Side-chain swaps in a minibinder against a tail protein

Target, a tail protein or possibly one domain of it: MTPEGLKFISKALKPLVNYHFLYYKTDKVEYPYWVGEYLENEYSAETNYQETTFILTGVTRGSYLELEKQKEIIKKALKDKRAILPSGTGIAVYFDYSMPIRVDDIELQKIQINLTIQEWEV

Starting binder, 68 residues: SEAEAERLEEILLDYAMEALDLIKEIKKVKKGSKKWKRLRRQIRRVRRKYKKAFRERQAVLAAIAAAQ

The site lay across strands and loops of the target. At one end were the acidic Glu42, Glu46 and Glu51, along with Thr47, Asn48 and Tyr49. Further along, Trp120, Val122 and Ile84 offered nonpolar surface, bordered by Arg82 and the stretch from Ser87 to Ala92. The binder faced this site with two helices and the loop between them.

All structures and binding effects described here were computed, and none was measured in an experiment. Each mutant was built from, and compared with, the best design up to that point, called the template. Swaps always refer to the binder, and target residues are marked as such.

1. Trp36→Ile was predicted to impair binding. On helix 2, the tryptophan had rested against target Glu46, whereas isoleucine found no lasting partner. The shorter, branched side chain probably could not span a gap that the broad indole ring had covered. The starting design remained the template.

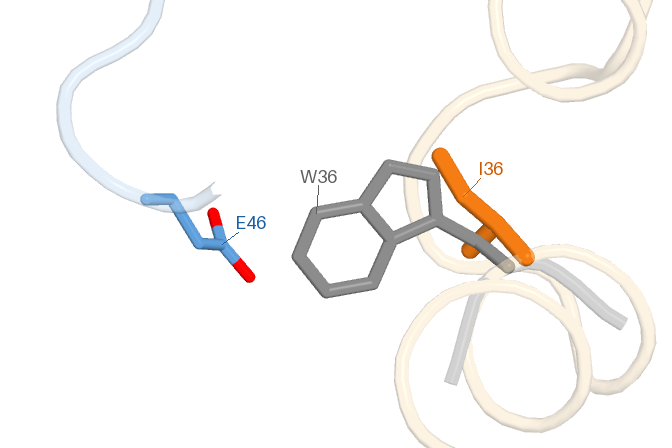
Trp36→Ile beside target Glu46, with the old side chain in gray, the new one in orange and the target's residues in blue. Dashes in these pictures mark polar contacts in a single prediction; the description keeps to bonds found in a majority of the models.

2. With Arg47→Lys, predicted binding was much weaker. From helix 2, the arginine had lain against target Asn48, Trp120 and Val122, hydrogen bonding to Asn48 and to the backbone of target Glu121 and Val122. The mutant could not be placed reliably on the target. Since lysine kept the positive charge, the loss suggested a need for arginine's flat guanidinium group and its spread of hydrogen-bond donors.

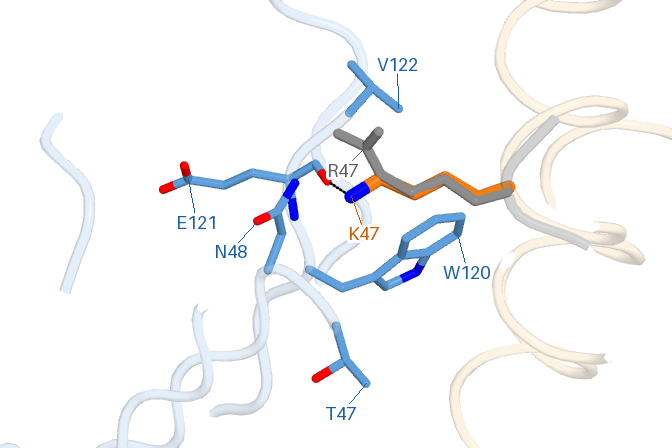
Arg47→Lys with target Thr47, Asn48, Trp120, Glu121 and Val122.

3. Tyr50→Glu + Lys51→Thr came out far behind in the prediction. The helix 2 tyrosine had touched target Ile84, Gly88, Trp120 and Val122 and hydrogen bonded to the Gly88 backbone, while the lysine leaned on target Val122. No trustworthy arrangement emerged for the mutant complex. A carboxylate may have been costly in such nonpolar surroundings, but the effects of the swaps could not be separated.

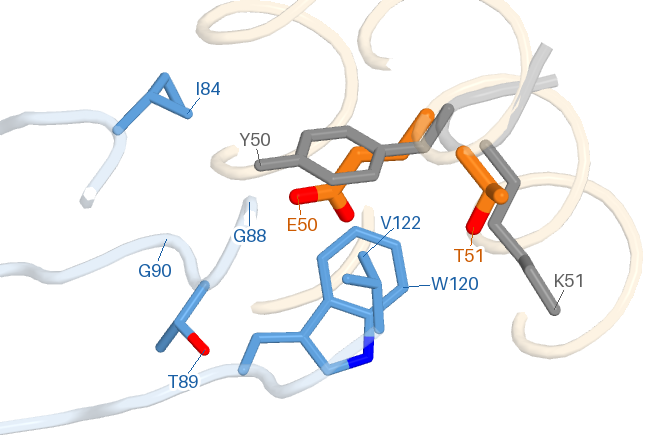
Tyr50→Glu + Lys51→Thr, laid onto the template's pose, near target Ile84, Gly88, Trp120 and Val122.

4. Ala16→Tyr + Arg40→Leu was predicted to bind more tightly and became the template. On helix 1, alanine had reached only target Trp120. Tyrosine also covered target Gly90, Ile91 and Ala92, and hydrogen bonded to the target backbone at Gly90, Ala92 and Gln118. On helix 2, leucine replaced a salt bridge to target Glu46 with simple packing, and binder Phe54 picked up target Ile84. Filling space around position 16 was a plausible benefit, though either swap could have contributed.

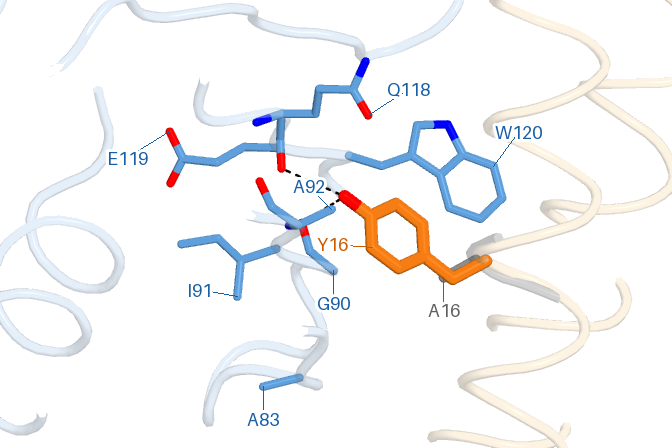
Ala16→Tyr among target Gly90, Ile91, Ala92, Gln118 and Trp120.

5. Tyr50→Thr was predicted to strengthen binding and was carried forward. Threonine stayed against target Trp120 and Val122 but gave up target Ile84 and Gly88, hydrogen bond included. Elsewhere, binder Ile23 gained target Trp120, and binder Ile43 left target Thr47. The smaller side chain may have let the helices settle better around the target's tryptophan, outweighing the contacts it surrendered.

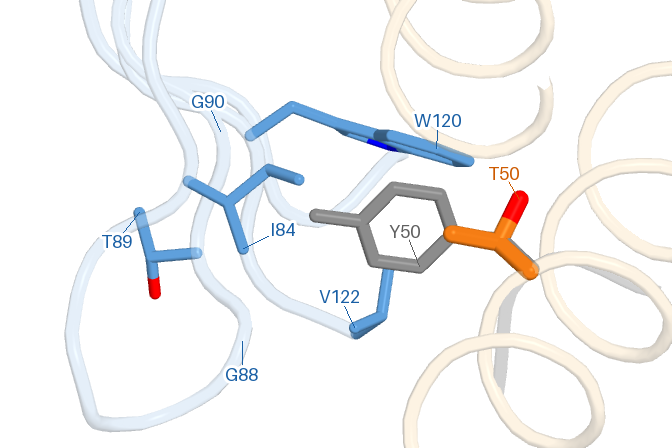
Tyr50→Thr with target Ile84, Gly88, Trp120 and Val122.

6. Arg47→Ser was predicted to weaken binding. Serine retained only the contact with target Trp120, losing target Val122 and the hydrogen bonds to target Asn48 and the Glu121 backbone. Its hydroxyl presumably sat too close to the helix to reach those partners. New packing between binder Lys27 and target Glu42 did not make up the difference.

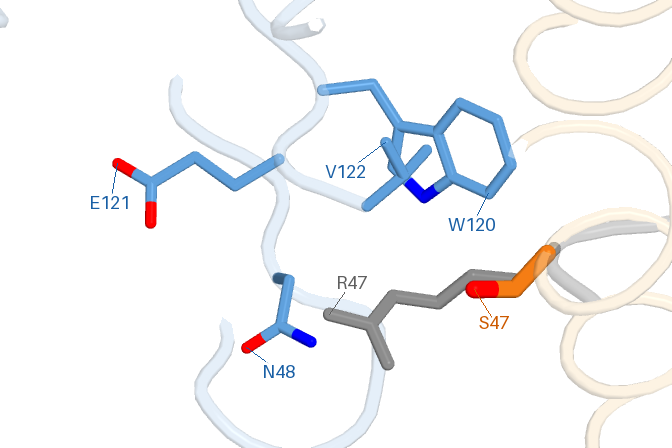
Arg47→Ser facing target Asn48, Trp120, Glu121 and Val122.

7. For Thr50→Trp, predicted binding was far weaker. Tryptophan kept target Trp120 and Val122 and regained target Ile84 and Gly88. Binder Ile23, however, lost target Trp120, and binder Ile43 returned to target Thr47, reversing the shifts seen in mutant 5. A bulky ring here probably propped the binder in a less favorable position, even while touching more of the target itself.

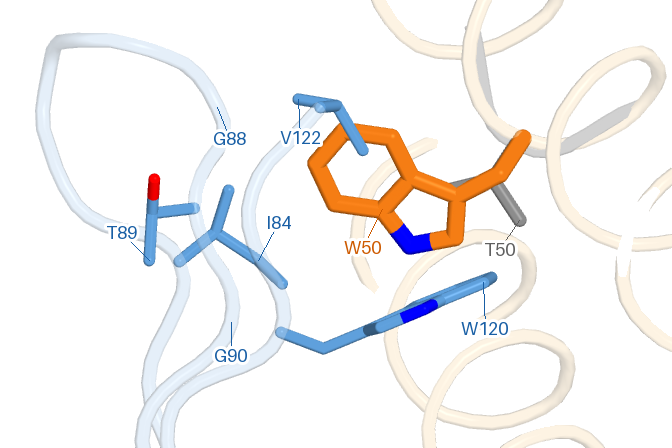
Thr50→Trp among target Ile84, Gly88, Trp120 and Val122.

8. Lys51→Ser left predicted binding about the same, and the template was retained. In this comparison, lysine and serine alike only grazed target Val122. With so little contact to lose, neither length nor charge seemed to matter much.

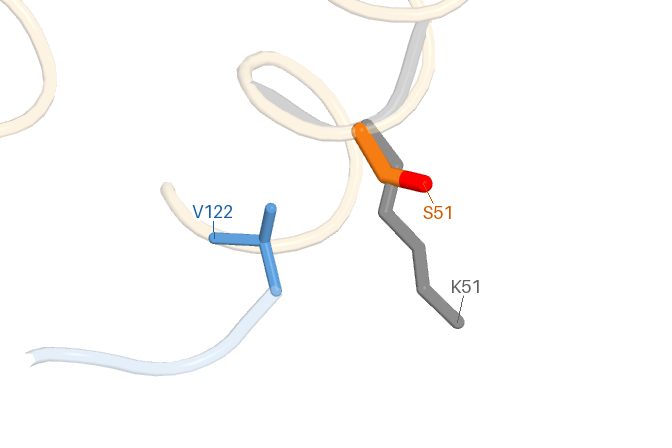
Lys51→Ser next to target Val122.

9. Ile23→Thr + Lys31→Asn was predicted to impair binding severely. The helix 1 isoleucine had spanned target Thr47, Tyr49 and Trp120, of which threonine kept only Tyr49. In the binder's loop, asparagine formed nothing lasting in place of the lysine's salt bridge to target Glu46. Binder Ile43 and Val46 picked up target Thr47 and Trp120, respectively, without rescuing the mutant. Lost nonpolar surface, lost charge pairing or both could have been responsible.

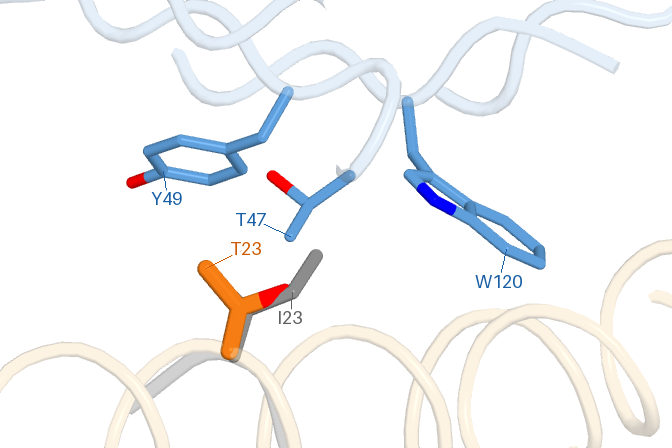
Ile23→Thr with target Thr47, Tyr49 and Trp120.

10. Lys27→Trp + Trp36→Asn came out behind in the prediction. On helix 1, the new tryptophan lay against target Glu42 and Tyr49 but could not reproduce the lysine's salt bridges to target Glu42 and Glu51. Position 36 lost its hold on target Glu46, as did binder Lys31, while binder Ile23 and Ile26 parted from target Trp120 and Thr47, respectively. Together the swaps seemed to loosen the acidic end of the site.

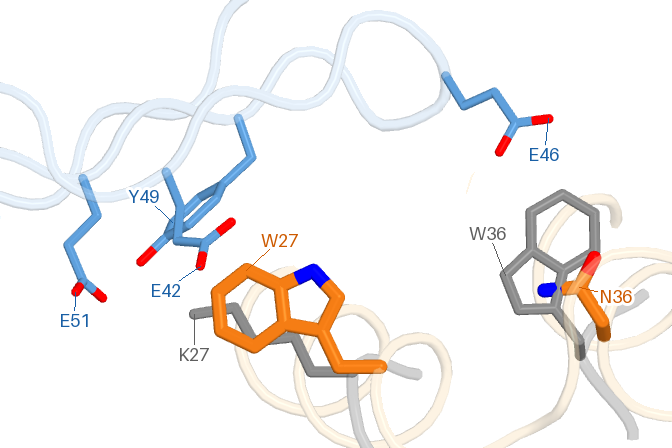
Lys27→Trp + Trp36→Asn near target Glu42, Glu46, Tyr49 and Glu51.

11. The mutant carrying Lys27→Tyr + Arg47→Gln was predicted to bind more weakly. Tyrosine made no persistent contact where lysine had paired with target Glu42 and Glu51 and touched target Tyr49. Glutamine still met target Trp120 and Val122 but lacked the arginine's hydrogen bonds. Each swap removed a positive charge and polar contacts, so neither could be assigned the whole loss.

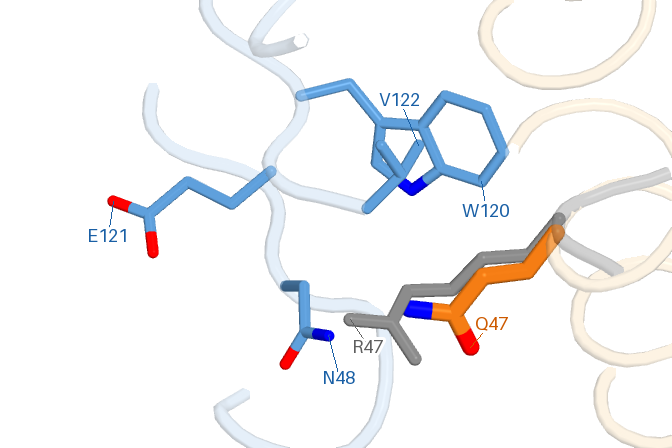
Arg47→Gln beside target Asn48, Trp120, Glu121 and Val122.

12. Tyr16→Leu came out ahead in the prediction and entered the template. By this stage the tyrosine lay against target Ile84, Gly90 and Trp120 and hydrogen bonded to the backbone of target Gly88. Leucine kept only target Gly90 and Trp120, while binder Val46 also came into contact with that tryptophan. The tyrosine's hydrogen bond was apparently dispensable, and a medium-sized aliphatic side chain may have fitted the space better.

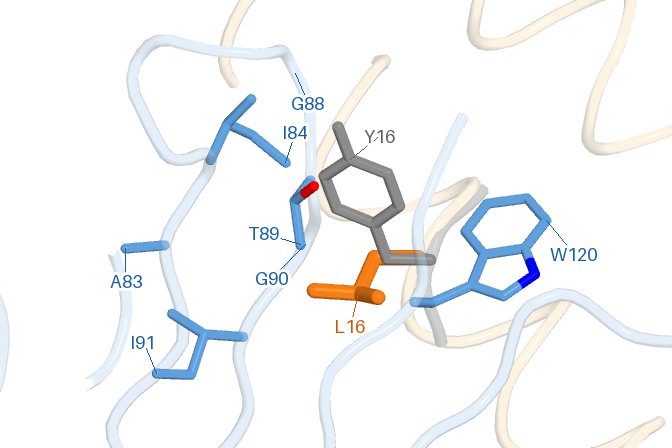
Tyr16→Leu among target Ile84, Gly88, Gly90 and Trp120.

13. Ile23→Val made no clear difference to predicted binding and was not adopted. Valine held target Tyr49 but lost target Thr47 and Trp120, just as threonine had in mutant 9. Those lost contacts alone were therefore unlikely to explain the earlier drop, which pointed instead to threonine's polarity or the swap at position 31.

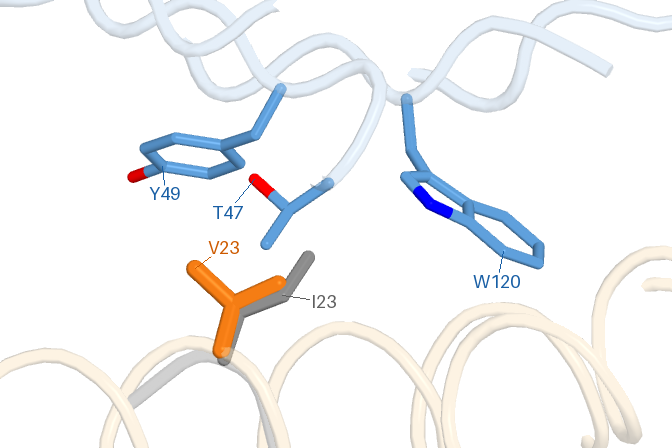
Ile23→Val facing target Thr47, Tyr49 and Trp120.

14. Arg44→Lys + Lys51→Met came out level in the prediction, leaving the template unchanged. Either basic residue at position 44 of helix 2 merely brushed target Glu46, and methionine rested on target Val122 as the lysine had. Both positions appeared to lie on a tolerant rim of the interface.

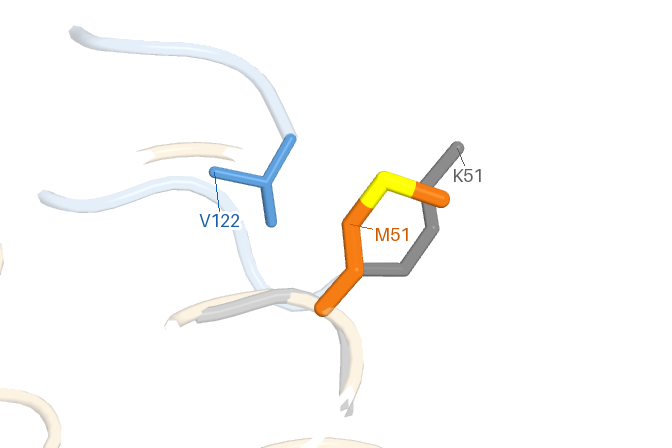
Lys51→Met beside target Val122.

15. With Met17→Asp, predicted binding was essentially unchanged, and the swap was not kept. On helix 1, aspartate preserved the packing against target Arg82 and added a salt bridge to it. Such a pair may only repay the cost of drawing its charged groups away from water.

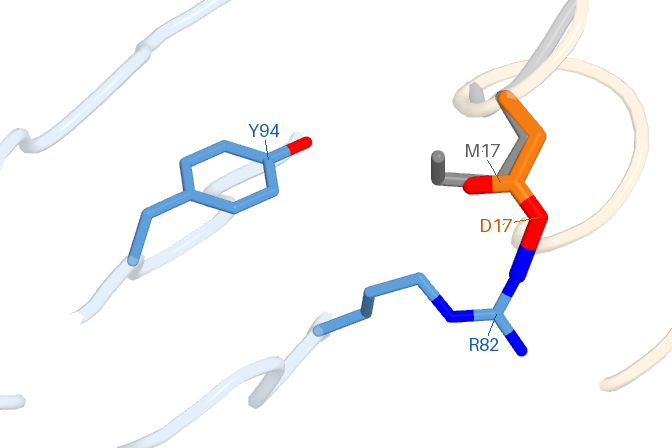
Met17→Asp with target Arg82 and Tyr94.

16. Glu9→Lys + Arg57→Tyr was predicted to bind about as well as the template, which stayed in place. The original residues, on helices 1 and 2 respectively, had only skimmed target Ile84, and neither replacement engaged the target consistently. Even a charge reversal seemed to count for little this far out.

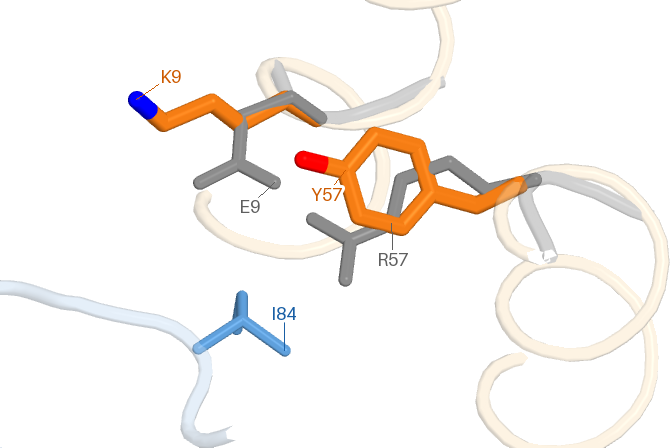
Glu9→Lys + Arg57→Tyr near target Ile84.

17. Leu12→Phe had little net effect on predicted binding and was not carried forward. From helix 1, the ring kept target Ile84 and added target Gly90 and Val122, while binder Glu9 and Arg57 also closed on Ile84. In exchange, binder Leu13 lost target Ile84, and binder Ile23 and Val46 lost target Trp120. The gains and losses may have cancelled.

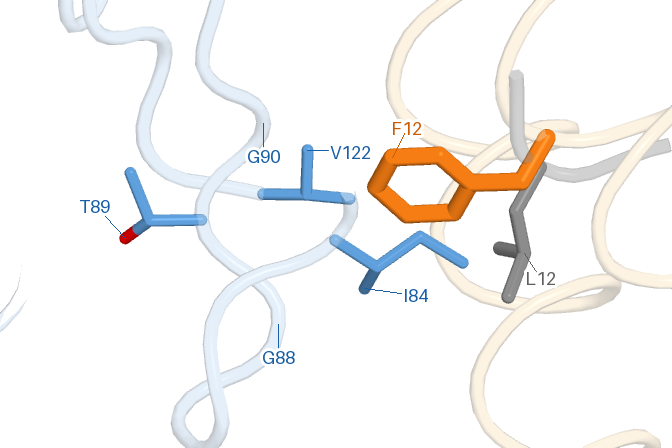
Leu12→Phe among target Ile84, Gly88, Gly90 and Val122.

18. Glu9→Leu was roughly neutral in the prediction, so the template stood. Leucine settled against target Ile84, which glutamate had scarcely reached. The nonpolar pairing was chemically reasonable, but the contacts did not explain why it brought no benefit.

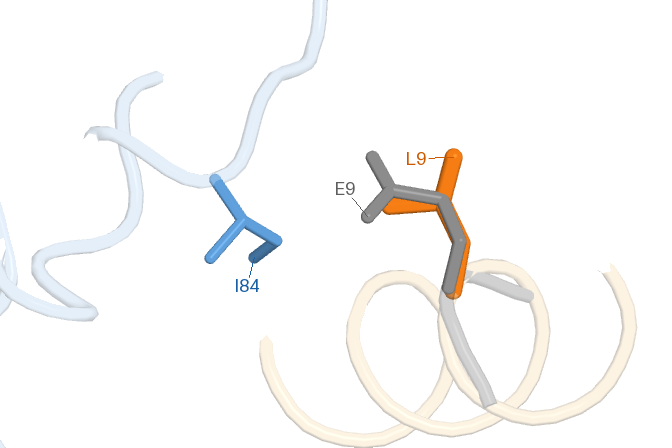
Glu9→Leu next to target Ile84.

The best design overall was mutant 12, which differed from the start by Ala16→Leu + Arg40→Leu + Tyr50→Thr. Its predicted binding was much stronger than that of the starting binder, and its interface was modelled with confidence.

Final binder: SEAEAERLEEILLDYLMEALDLIKEIKKVKKGSKKWKRLLRQIRRVRRKTKKAFRERQAVLAAIAAAQ

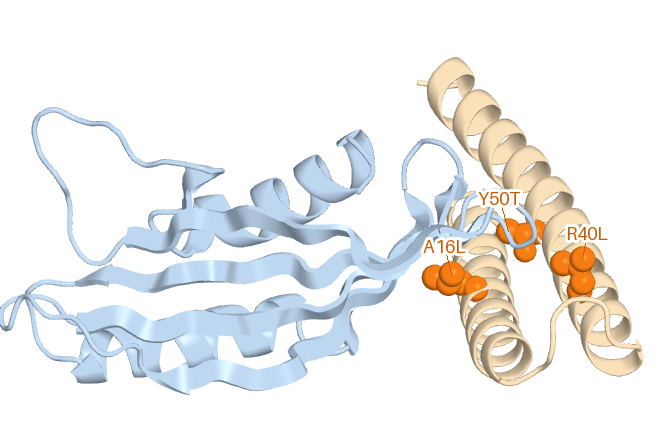
The whole final complex, with the target in pale blue, the binder in pale orange and the side chains that differ from the start as orange spheres.

The predictions favored a binder that surrounded target Trp120 with small or medium, largely nonpolar side chains: Leu16, Ala19, Ile23, Val46 and Thr50. Fit seemed to matter more than bulk, since leucine outdid tyrosine at position 16 and threonine outdid both tyrosine and tryptophan at position 50. Binder Leu12, Leu13 and Phe54 covered target Ile84, and binder Leu20 met target Tyr49, although only position 12 of these was varied.

Among polar residues, the clearest preference was for arginine at binder position 47, reaching target Asn48 and the Glu121 backbone. Even lysine was no substitute. The acidic end appeared to favor binder Lys27 against target Glu42 and Glu51, and binder Lys31 against target Glu46, though that evidence came only from paired swaps. Target Glu46 was also best served by the broad ring of binder Trp36. Binder Leu40 touched it too, but that swap was never tested alone.

The predictions argued against replacing binder Arg47, shrinking Trp36, placing a large ring at position 50 and, less certainly, putting an acid there or removing the charges at positions 27 and 31. Binder positions 9, 12, 17, 44, 51 and 57 each tolerated change, as did position 23 with valine, but none of those swaps offered a clear predicted gain.